Side-chain replacements in a minibinder against a Maf-like protein

A phenylalanine on one helix of the target, a Maf-like protein, sits at the centre of a hydrophobic patch covered by the C-terminal end of an 86-residue helical minibinder. The structures and all effects on binding described here come from computation, not from experiment.

Target sequence: MKIVICGSVNFPEKMKEVRAGLEELGHSVVLPASIDKDNLNSYEDAQRLKTSEDYIDRIKGERTIAHFNEIKEGDAILVVNPEKKGIPNYIGGATFAEMMFAFYCGKPIFLLNPIPDHEELAFFRDEIKGTKPVVINGDLSLVKHARA

Starting binder sequence: GDEEDEEDEEDEEDEEDELEEKSEKVDNAEAYIAARIIRILQEYKGENPEEKKKELEEFEEAMEEYFKENGLNVKLVRNLFDLFEQ

The two are predicted to dock like this:
Amino acid sequence: MKIVICGSVNFPEKMKEVRAGLEELGHSVVLPASIDKDNLNSYEDAQRLKTSEDYIDRIKGERTIAHFNEIKEGDAILVVNPEKKGIPNYIGGATFAEMMFAFYCGKPIFLLNPIPDHEELAFFRDEIKGTKPVVINGDLSLVKHARA
Amino acid sequence: GDEEDEEDEEDEEDEEDELEEKSEKVDNAEAYIAARIIRILQEYKGENPEEKKKELEEFEEAMEEYFKENGLNVKLVRNLFDLFEQ
Repeated sequence: MKIVICGSVNFPEKMKEVRAGLEELGHSVVLPASIDKDNLNSYEDAQRLKTSEDYIDRIKGERTIAHFNEIKEGDAILVVNPEKKGIPNYIGGATFAEMMFAFYCGKPIFLLNPIPDHEELAFFRDEIKGTKPVVINGDLSLVKHARA
Repeated sequence: GDEEDEEDEEDEEDEEDELEEKSEKVDNAEAYIAARIIRILQEYKGENPEEKKKELEEFEEAMEEYFKENGLNVKLVRNLFDLFEQ
């Protein structure tokens, strides 16, 4: 399958690890464009990018739309939702928007980790459940044509 | 400990908070836009196309004004609506 990885680009090492695992299982994988275009290799690289004036004013919008188009063209999404700033299974606003778009386009949604249960993300939790994601708990072999 | 509670919040870095706040505004706006568009599209599922179009146009205009007032890229709003409405 063509799997589009969604999530915070703050975790480029994790995203690249997941890509390699999916590719070993025979999938074609798309990462968020900033991973390669901005040479992100660490949390700190992503923080530097995200707090740059040029990124906020211009690049983010272009990268957001490009990734939405990849979701539309792909077979499924896999959300990489690691812990961020003490919140387990973090899903931010941009990732949530991509899940909603994938749901609207009829694309299967896989979650690497469980749906977040933190009070600060309570607004997203019910909507995330509504997109009917498949929680794989790190088991990439569960990423398959599961819509039997 | 009264002051100890304040130290936990201050460990989040004031300068980092300022820069992250702008980026977070865009992320939160994206989430709100996507959720609201989908609810409008589902509410008017093949019915009342004039009301659907008007509600989407009013919401798009409101979000463009929000982005303009906050110095954010209005093109993102237009492109999101285009992606969902197509």

That phenylalanine is F68, flanked by target I65 and F101, and binder helix 3 meets this patch through L80, L83 and F84. Binder helix 1 runs from target T51 and I56, past K60, to F96, M100 and Y104. Each trial makes one or more replacements in the template, meaning the best design so far, and is compared with it. The starting binder is the first template.

In the event of E15->K + S23->N, affinity for the target will probably increase greatly. Both positions lie in helix 1, and residue 15 has no stable contact in either form. S23 only grazes target K50, whereas N23 hydrogen-bonds to the K50 backbone and rests against Y55 and I56. Binder E16 also gains target T51, while binder E30 loses its polar links to K60 and T64. The longer reach of the asparagine amide is the likelier source of the gain, although it is not tested alone. This variant becomes the template.

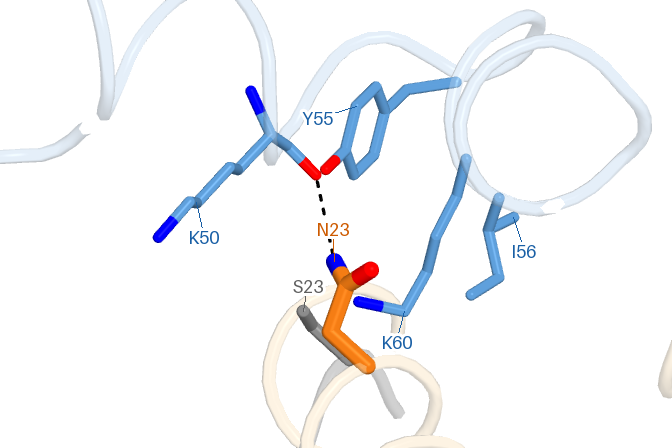
S23->N near target K50, Y55, I56 and K60, with the old side chain gray, the new one orange and target residues blue, as in all close-ups. Dashes in these pictures mark polar contacts in a single prediction; the description keeps to bonds found in a majority of the models.

The next trial examines L19->R + N79->L. Predicted binding is sharply diminished, and the template is unchanged. In helix 1, R19 keeps the leucine's contact with target T51, hydrogen-bonds to its backbone and extends to S52 and E53. In helix 3, residue 79 touches I65 either way. However, binder N23 trades its bond to the K50 backbone for one to K60, and binder L76 and L80 lose G61 and I65, respectively. The new contacts may come at the cost of seating both helices less well.

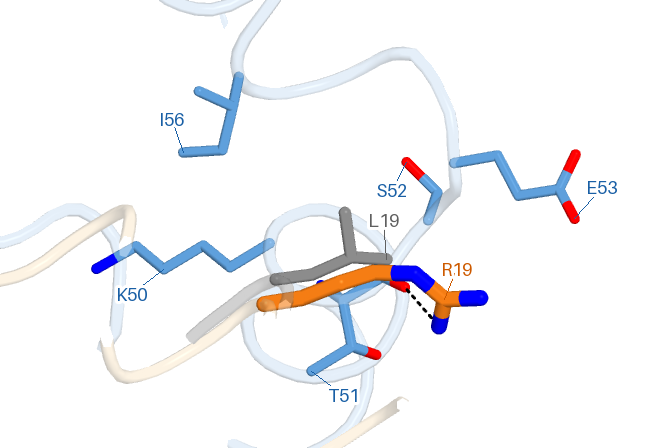
L19->R beside target K50, T51, S52, E53 and I56.

With E16->K, the modelled binder holds the target about as firmly as before. Glutamate and lysine both lie against target T51, which suggests that this helix 1 contact is indifferent to charge. A salt bridge appears between binder R39 and target E127 without evident benefit, and the lysine is not retained.

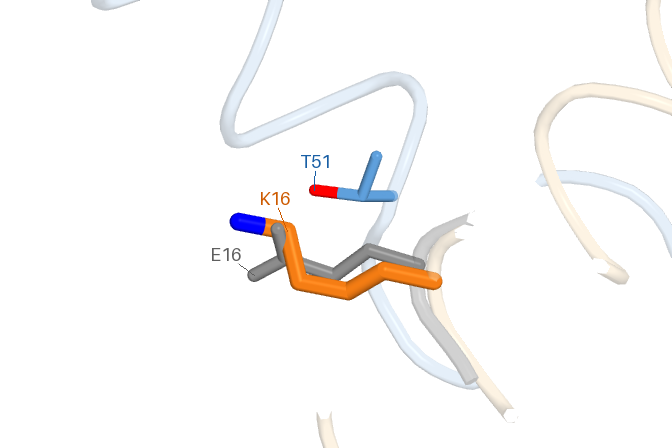
E16->K next to target T51.

Applied to this binder, L83->A is predicted to be highly detrimental to binding. In the template, L83 of helix 3 covers target I65 and F68, whereas the variant cannot be placed on the target with confidence. A methyl group is presumably too short to fill the space against these hydrophobic side chains. The template keeps its leucine.

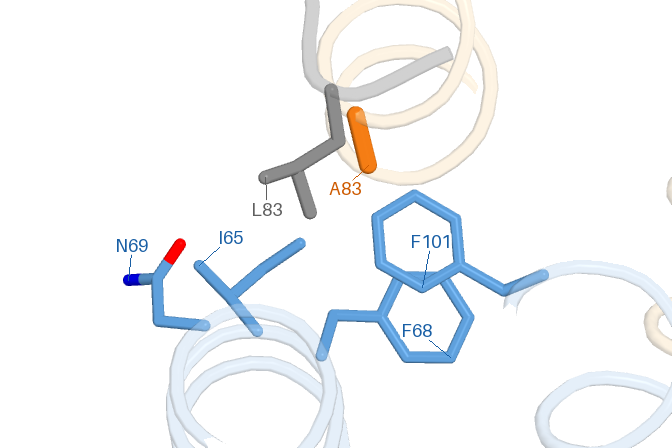
L83->A among target I65, F68, N69 and F101.

Per the model, binding after L83->F + F84->A moves far downward, and no reliable binding mode emerges. The pair shifts the aromatic ring one position along helix 3. It gives up both the leucine on target I65 and F68 and the phenylalanine on F68 and F101, whose backbone also hydrogen-bonds to Y104. Adjacent helical residues point about 100 degrees apart, so a ring at 83 probably cannot stand in for one at 84. The two effects are not separated, and both replacements are dropped.

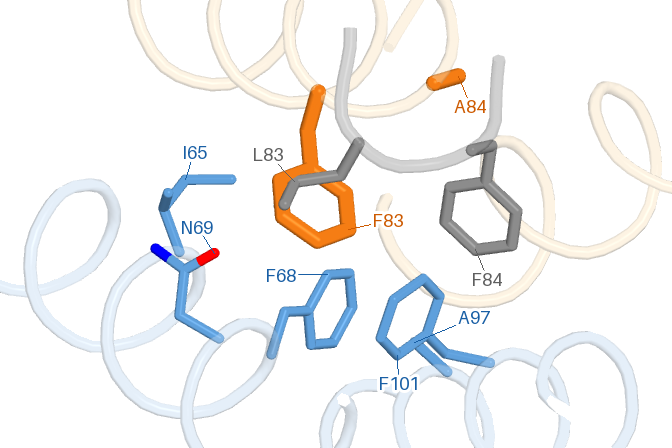
L83->F + F84->A facing target I65, F68, N69, A97 and F101.

In the event of E20->W, affinity will probably stay about where it is. E20, in helix 1, only brushes target K85, while the tryptophan lies on Q47 and T51. Binder K15 and L19 gain target E53, but binder N23 loses I56 and D27 loses G93. The bulky ring may simply exchange one set of contacts for another. The template stands.

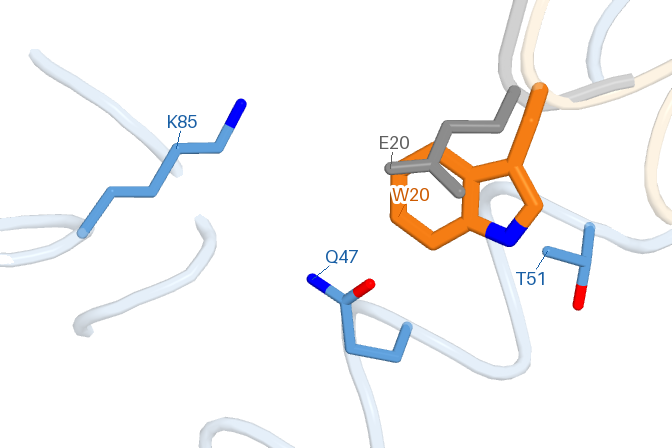
E20->W near target Q47, T51 and K85.

A further trial examines A35->K + I38->V, both in helix 1. Computed binding is enhanced, and the pair enters the template. A35 scarcely reaches target M100, whereas K35 lies along F96 and forms a salt bridge with E127. Lysine suits such a boundary, offering a hydrocarbon stem to the ring and a charged tip to the carboxylate. The smaller V38 stays on M100 and touches F103 in place of Y104. Neither replacement is tested alone, so the credit belongs to the pair.

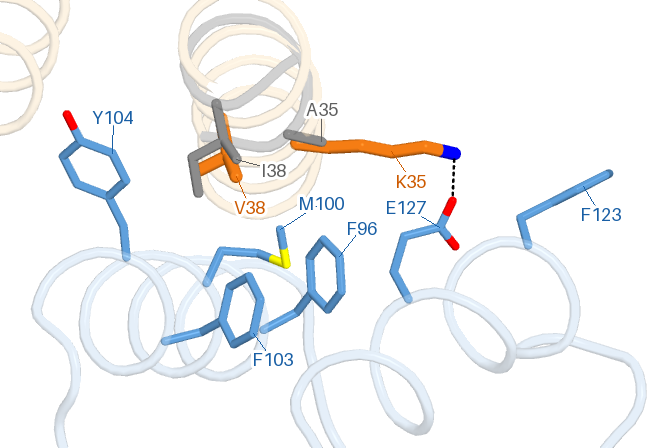
A35->K + I38->V against target F96, M100, F103, Y104, F123 and E127.

With F84->Y, the binder is expected to hold the target far less firmly. F84 nestles against target F68 and F101, but the tyrosine variant has no dependable placement. The only difference is a hydroxyl group, so the site appears to lack either the room or a hydrogen-bond partner for it. The phenylalanine remains.

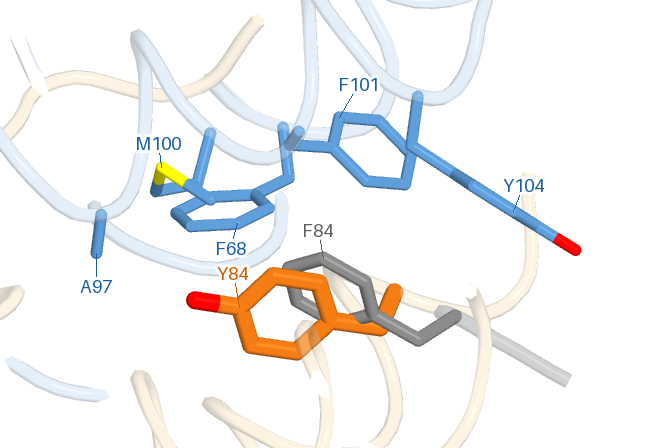
F84->Y, superimposed on the template's pose, with target F68, A97, M100, F101 and Y104.

Applied to this binder, E20->L is predicted to be beneficial, and the variant becomes the template. The glutamate here makes only marginal contact with target Q47, whereas leucine settles on T51, which binder E16 and L19 also meet. Tryptophan reaches T51 too, without benefit, in the earlier template. The inference is that a medium-sized aliphatic group covers the threonine without disturbing neighbouring contacts as the large ring does.

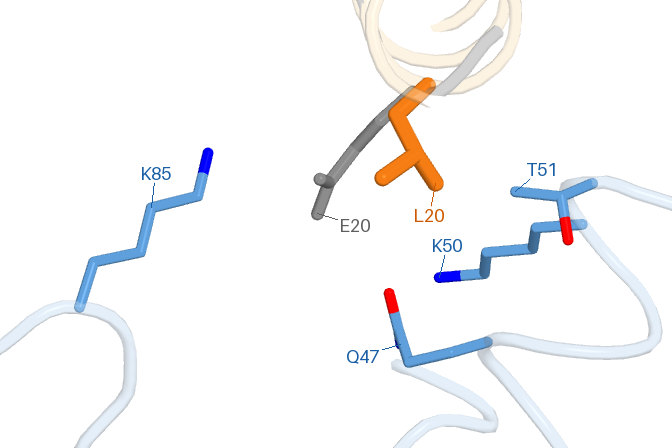
E20->L near target Q47, K50, T51 and K85.

Per the model, binding after E58->K moves neither up nor down to any real extent. Position 58 lies in helix 2 and has no persistent contact with the target as either residue, so the charge reversal has no obvious partner to act on. It is not carried forward.

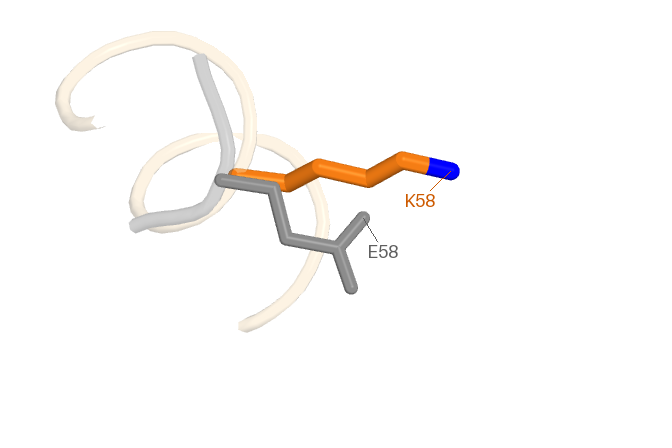
E58->K, with no target residue close enough to be drawn.

In the event of E16->Y + F84->Q, affinity will probably decrease steeply. The template has E16 on target T51 and F84 on F68 and F101, while the variant's position on the target is uncertain. A polar amide is a poor substitute for a phenyl ring among aromatic residues, and position 84 is already sensitive to tyrosine. Glutamine is therefore the main suspect, though Y16 may contribute. Neither is kept.

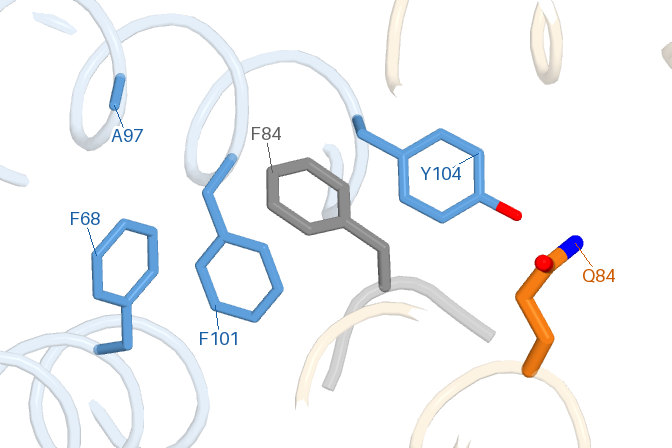
F84->Q, superimposed on the template's pose, with target F68, A97, F101 and Y104.

Here E16->K + K75->E is examined. Modelled binding is essentially unaffected, and the template stays. K16 again takes over the glutamate's contact with target T51, and residue 75, in helix 3, makes no lasting contact with either charge. This agrees with the earlier result for E16->K alone.

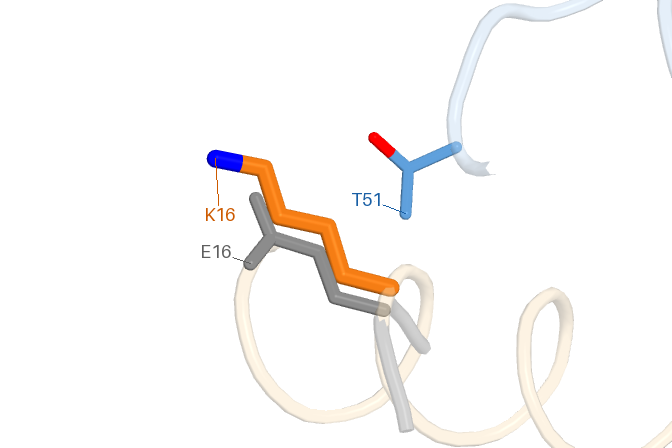
E16->K alongside target T51.

With D27->G + L80->M, the binder is predicted to hold the target less firmly, and the pair is discarded. D27, in helix 1, forms a salt bridge with target K60 and sits against G93 and A94. Glycine loses the bridge, hardly touches the other two and is also a poor helix former. M80 keeps F68 but loses I65. Binder E30 picks up the bridge to K60 and V26 gains I56, yet binder N23 loses K60 and K35 loses F96 and F123. Helix 1 may be seated less well, but the methionine's share is unknown.

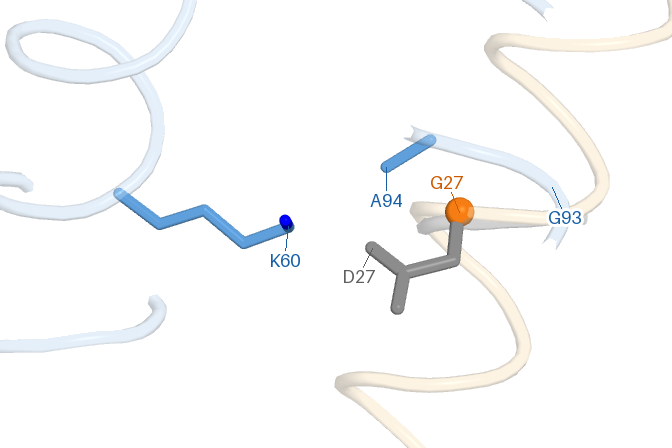
D27->G near target K60, G93 and A94.

Applied to this binder, E24->S + N28->D is predicted to be roughly neutral. Serine removes the salt bridge between binder E24 and target K85, and residue 28, also in helix 1, has no regular partner before or after. The bridge seems to contribute little, as is common for ion pairs exposed to water. The template is unchanged.

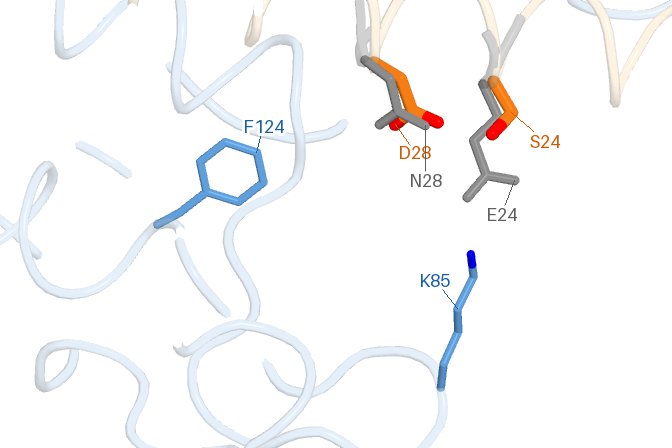
E24->S + N28->D with target K85 and F124.

Per the model, binding after L80->I stays about level. L80 rests on target I65 and F68, whereas its beta-branched isomer only skims them, and binder F84 also loses F68. The contacts do not explain why this looser fit costs so little. Leucine is retained, but position 80 evidently allows some variation.

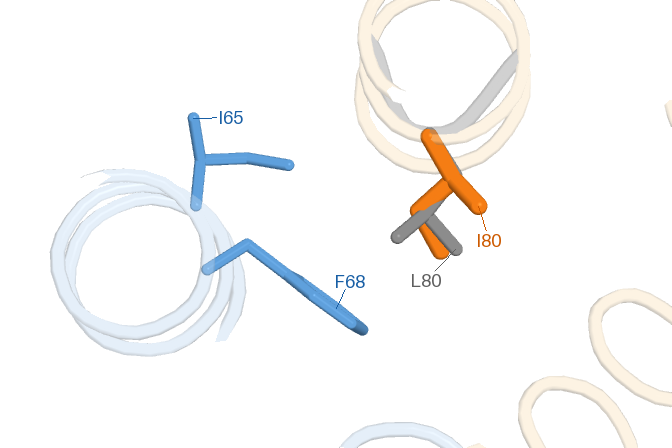
L80->I opposite target I65 and F68.

In the event of K35->M + N79->R, affinity will probably change little. M35 still lies on target F123 and E127 but gives up the salt bridge and the contact with F96. R79 touches I65 as asparagine does, and binder L76 loses G61. Unless the two effects cancel, a long side chain at 35 may matter more than its charge. The template keeps K35 and N79.

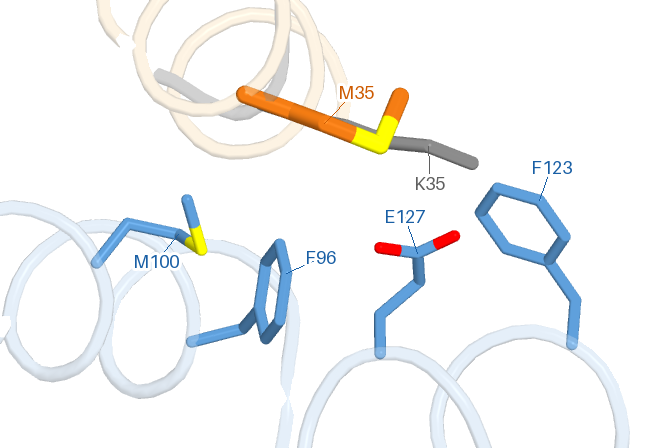
K35->M beside target F96, M100, F123 and E127.

Here A31->P is examined. Predicted binding is greatly diminished, with no trustworthy arrangement of the complex, and the alanine stays. A31 fits against target G93, F96 and F124. Proline lacks the amide hydrogen needed for helical hydrogen bonding, so it probably distorts helix 1 where it approaches the target closely.

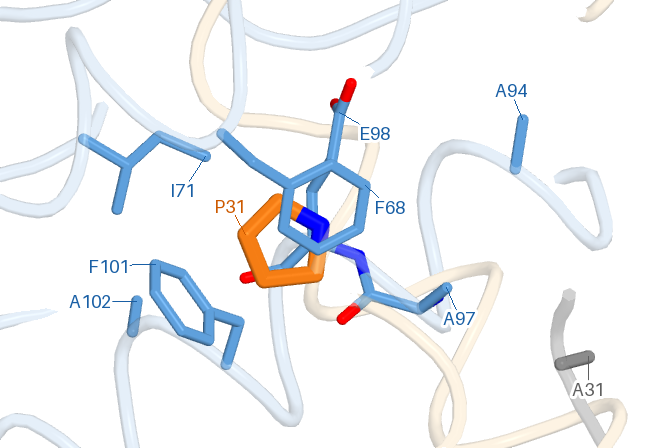
A31->P, superimposed on the template's pose, with target F68, A94, A97 and F101 among the residues drawn.

The best design overall carries E15->K + E20->L + S23->N + A35->K + I38->V. It is predicted to bind far better than the starting binder, and its interface is modelled with confidence.

Final binder sequence: GDEEDEEDEEDEEDKEDELLEKNEKVDNAEAYIAKRIVRILQEYKGENPEEKKKELEEFEEAMEEYFKENGLNVKLVRNLFDLFEQ

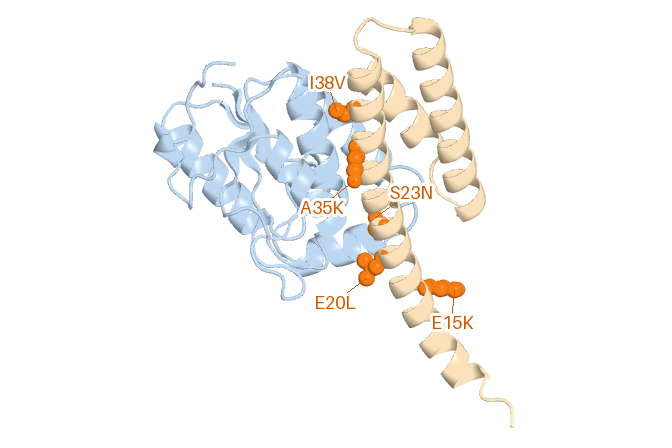
The final complex, with the target pale blue, the binder pale orange and side chains that differ from the start as orange spheres.

The predictions favor a binder that covers target I65, F68 and F101 with well-fitted hydrophobic side chains, namely leucine at 83 and phenylalanine at 84, supported by leucine or isoleucine at 80. Along helix 1, they favor leucine at 20 beside L19 on target T51, and alanine at 31 against G93, F96 and F124. With less certainty, because the evidence comes from paired replacements, they favor asparagine at 23 for the K50 backbone, aspartate at 27 for K60, and a long side chain at 35 near F123 and E127 together with valine at 38 on M100.

The predictions argue against shortening residue 83, making residue 84 polar or shifting its ring, and putting proline at 31. The pairs L19->R + N79->L and D27->G + L80->M are also disfavored. Charge at binder positions 16, 24, 58 and 75 appears to matter little, so close nonpolar fit seems a better guide for this target than the addition of salt bridges.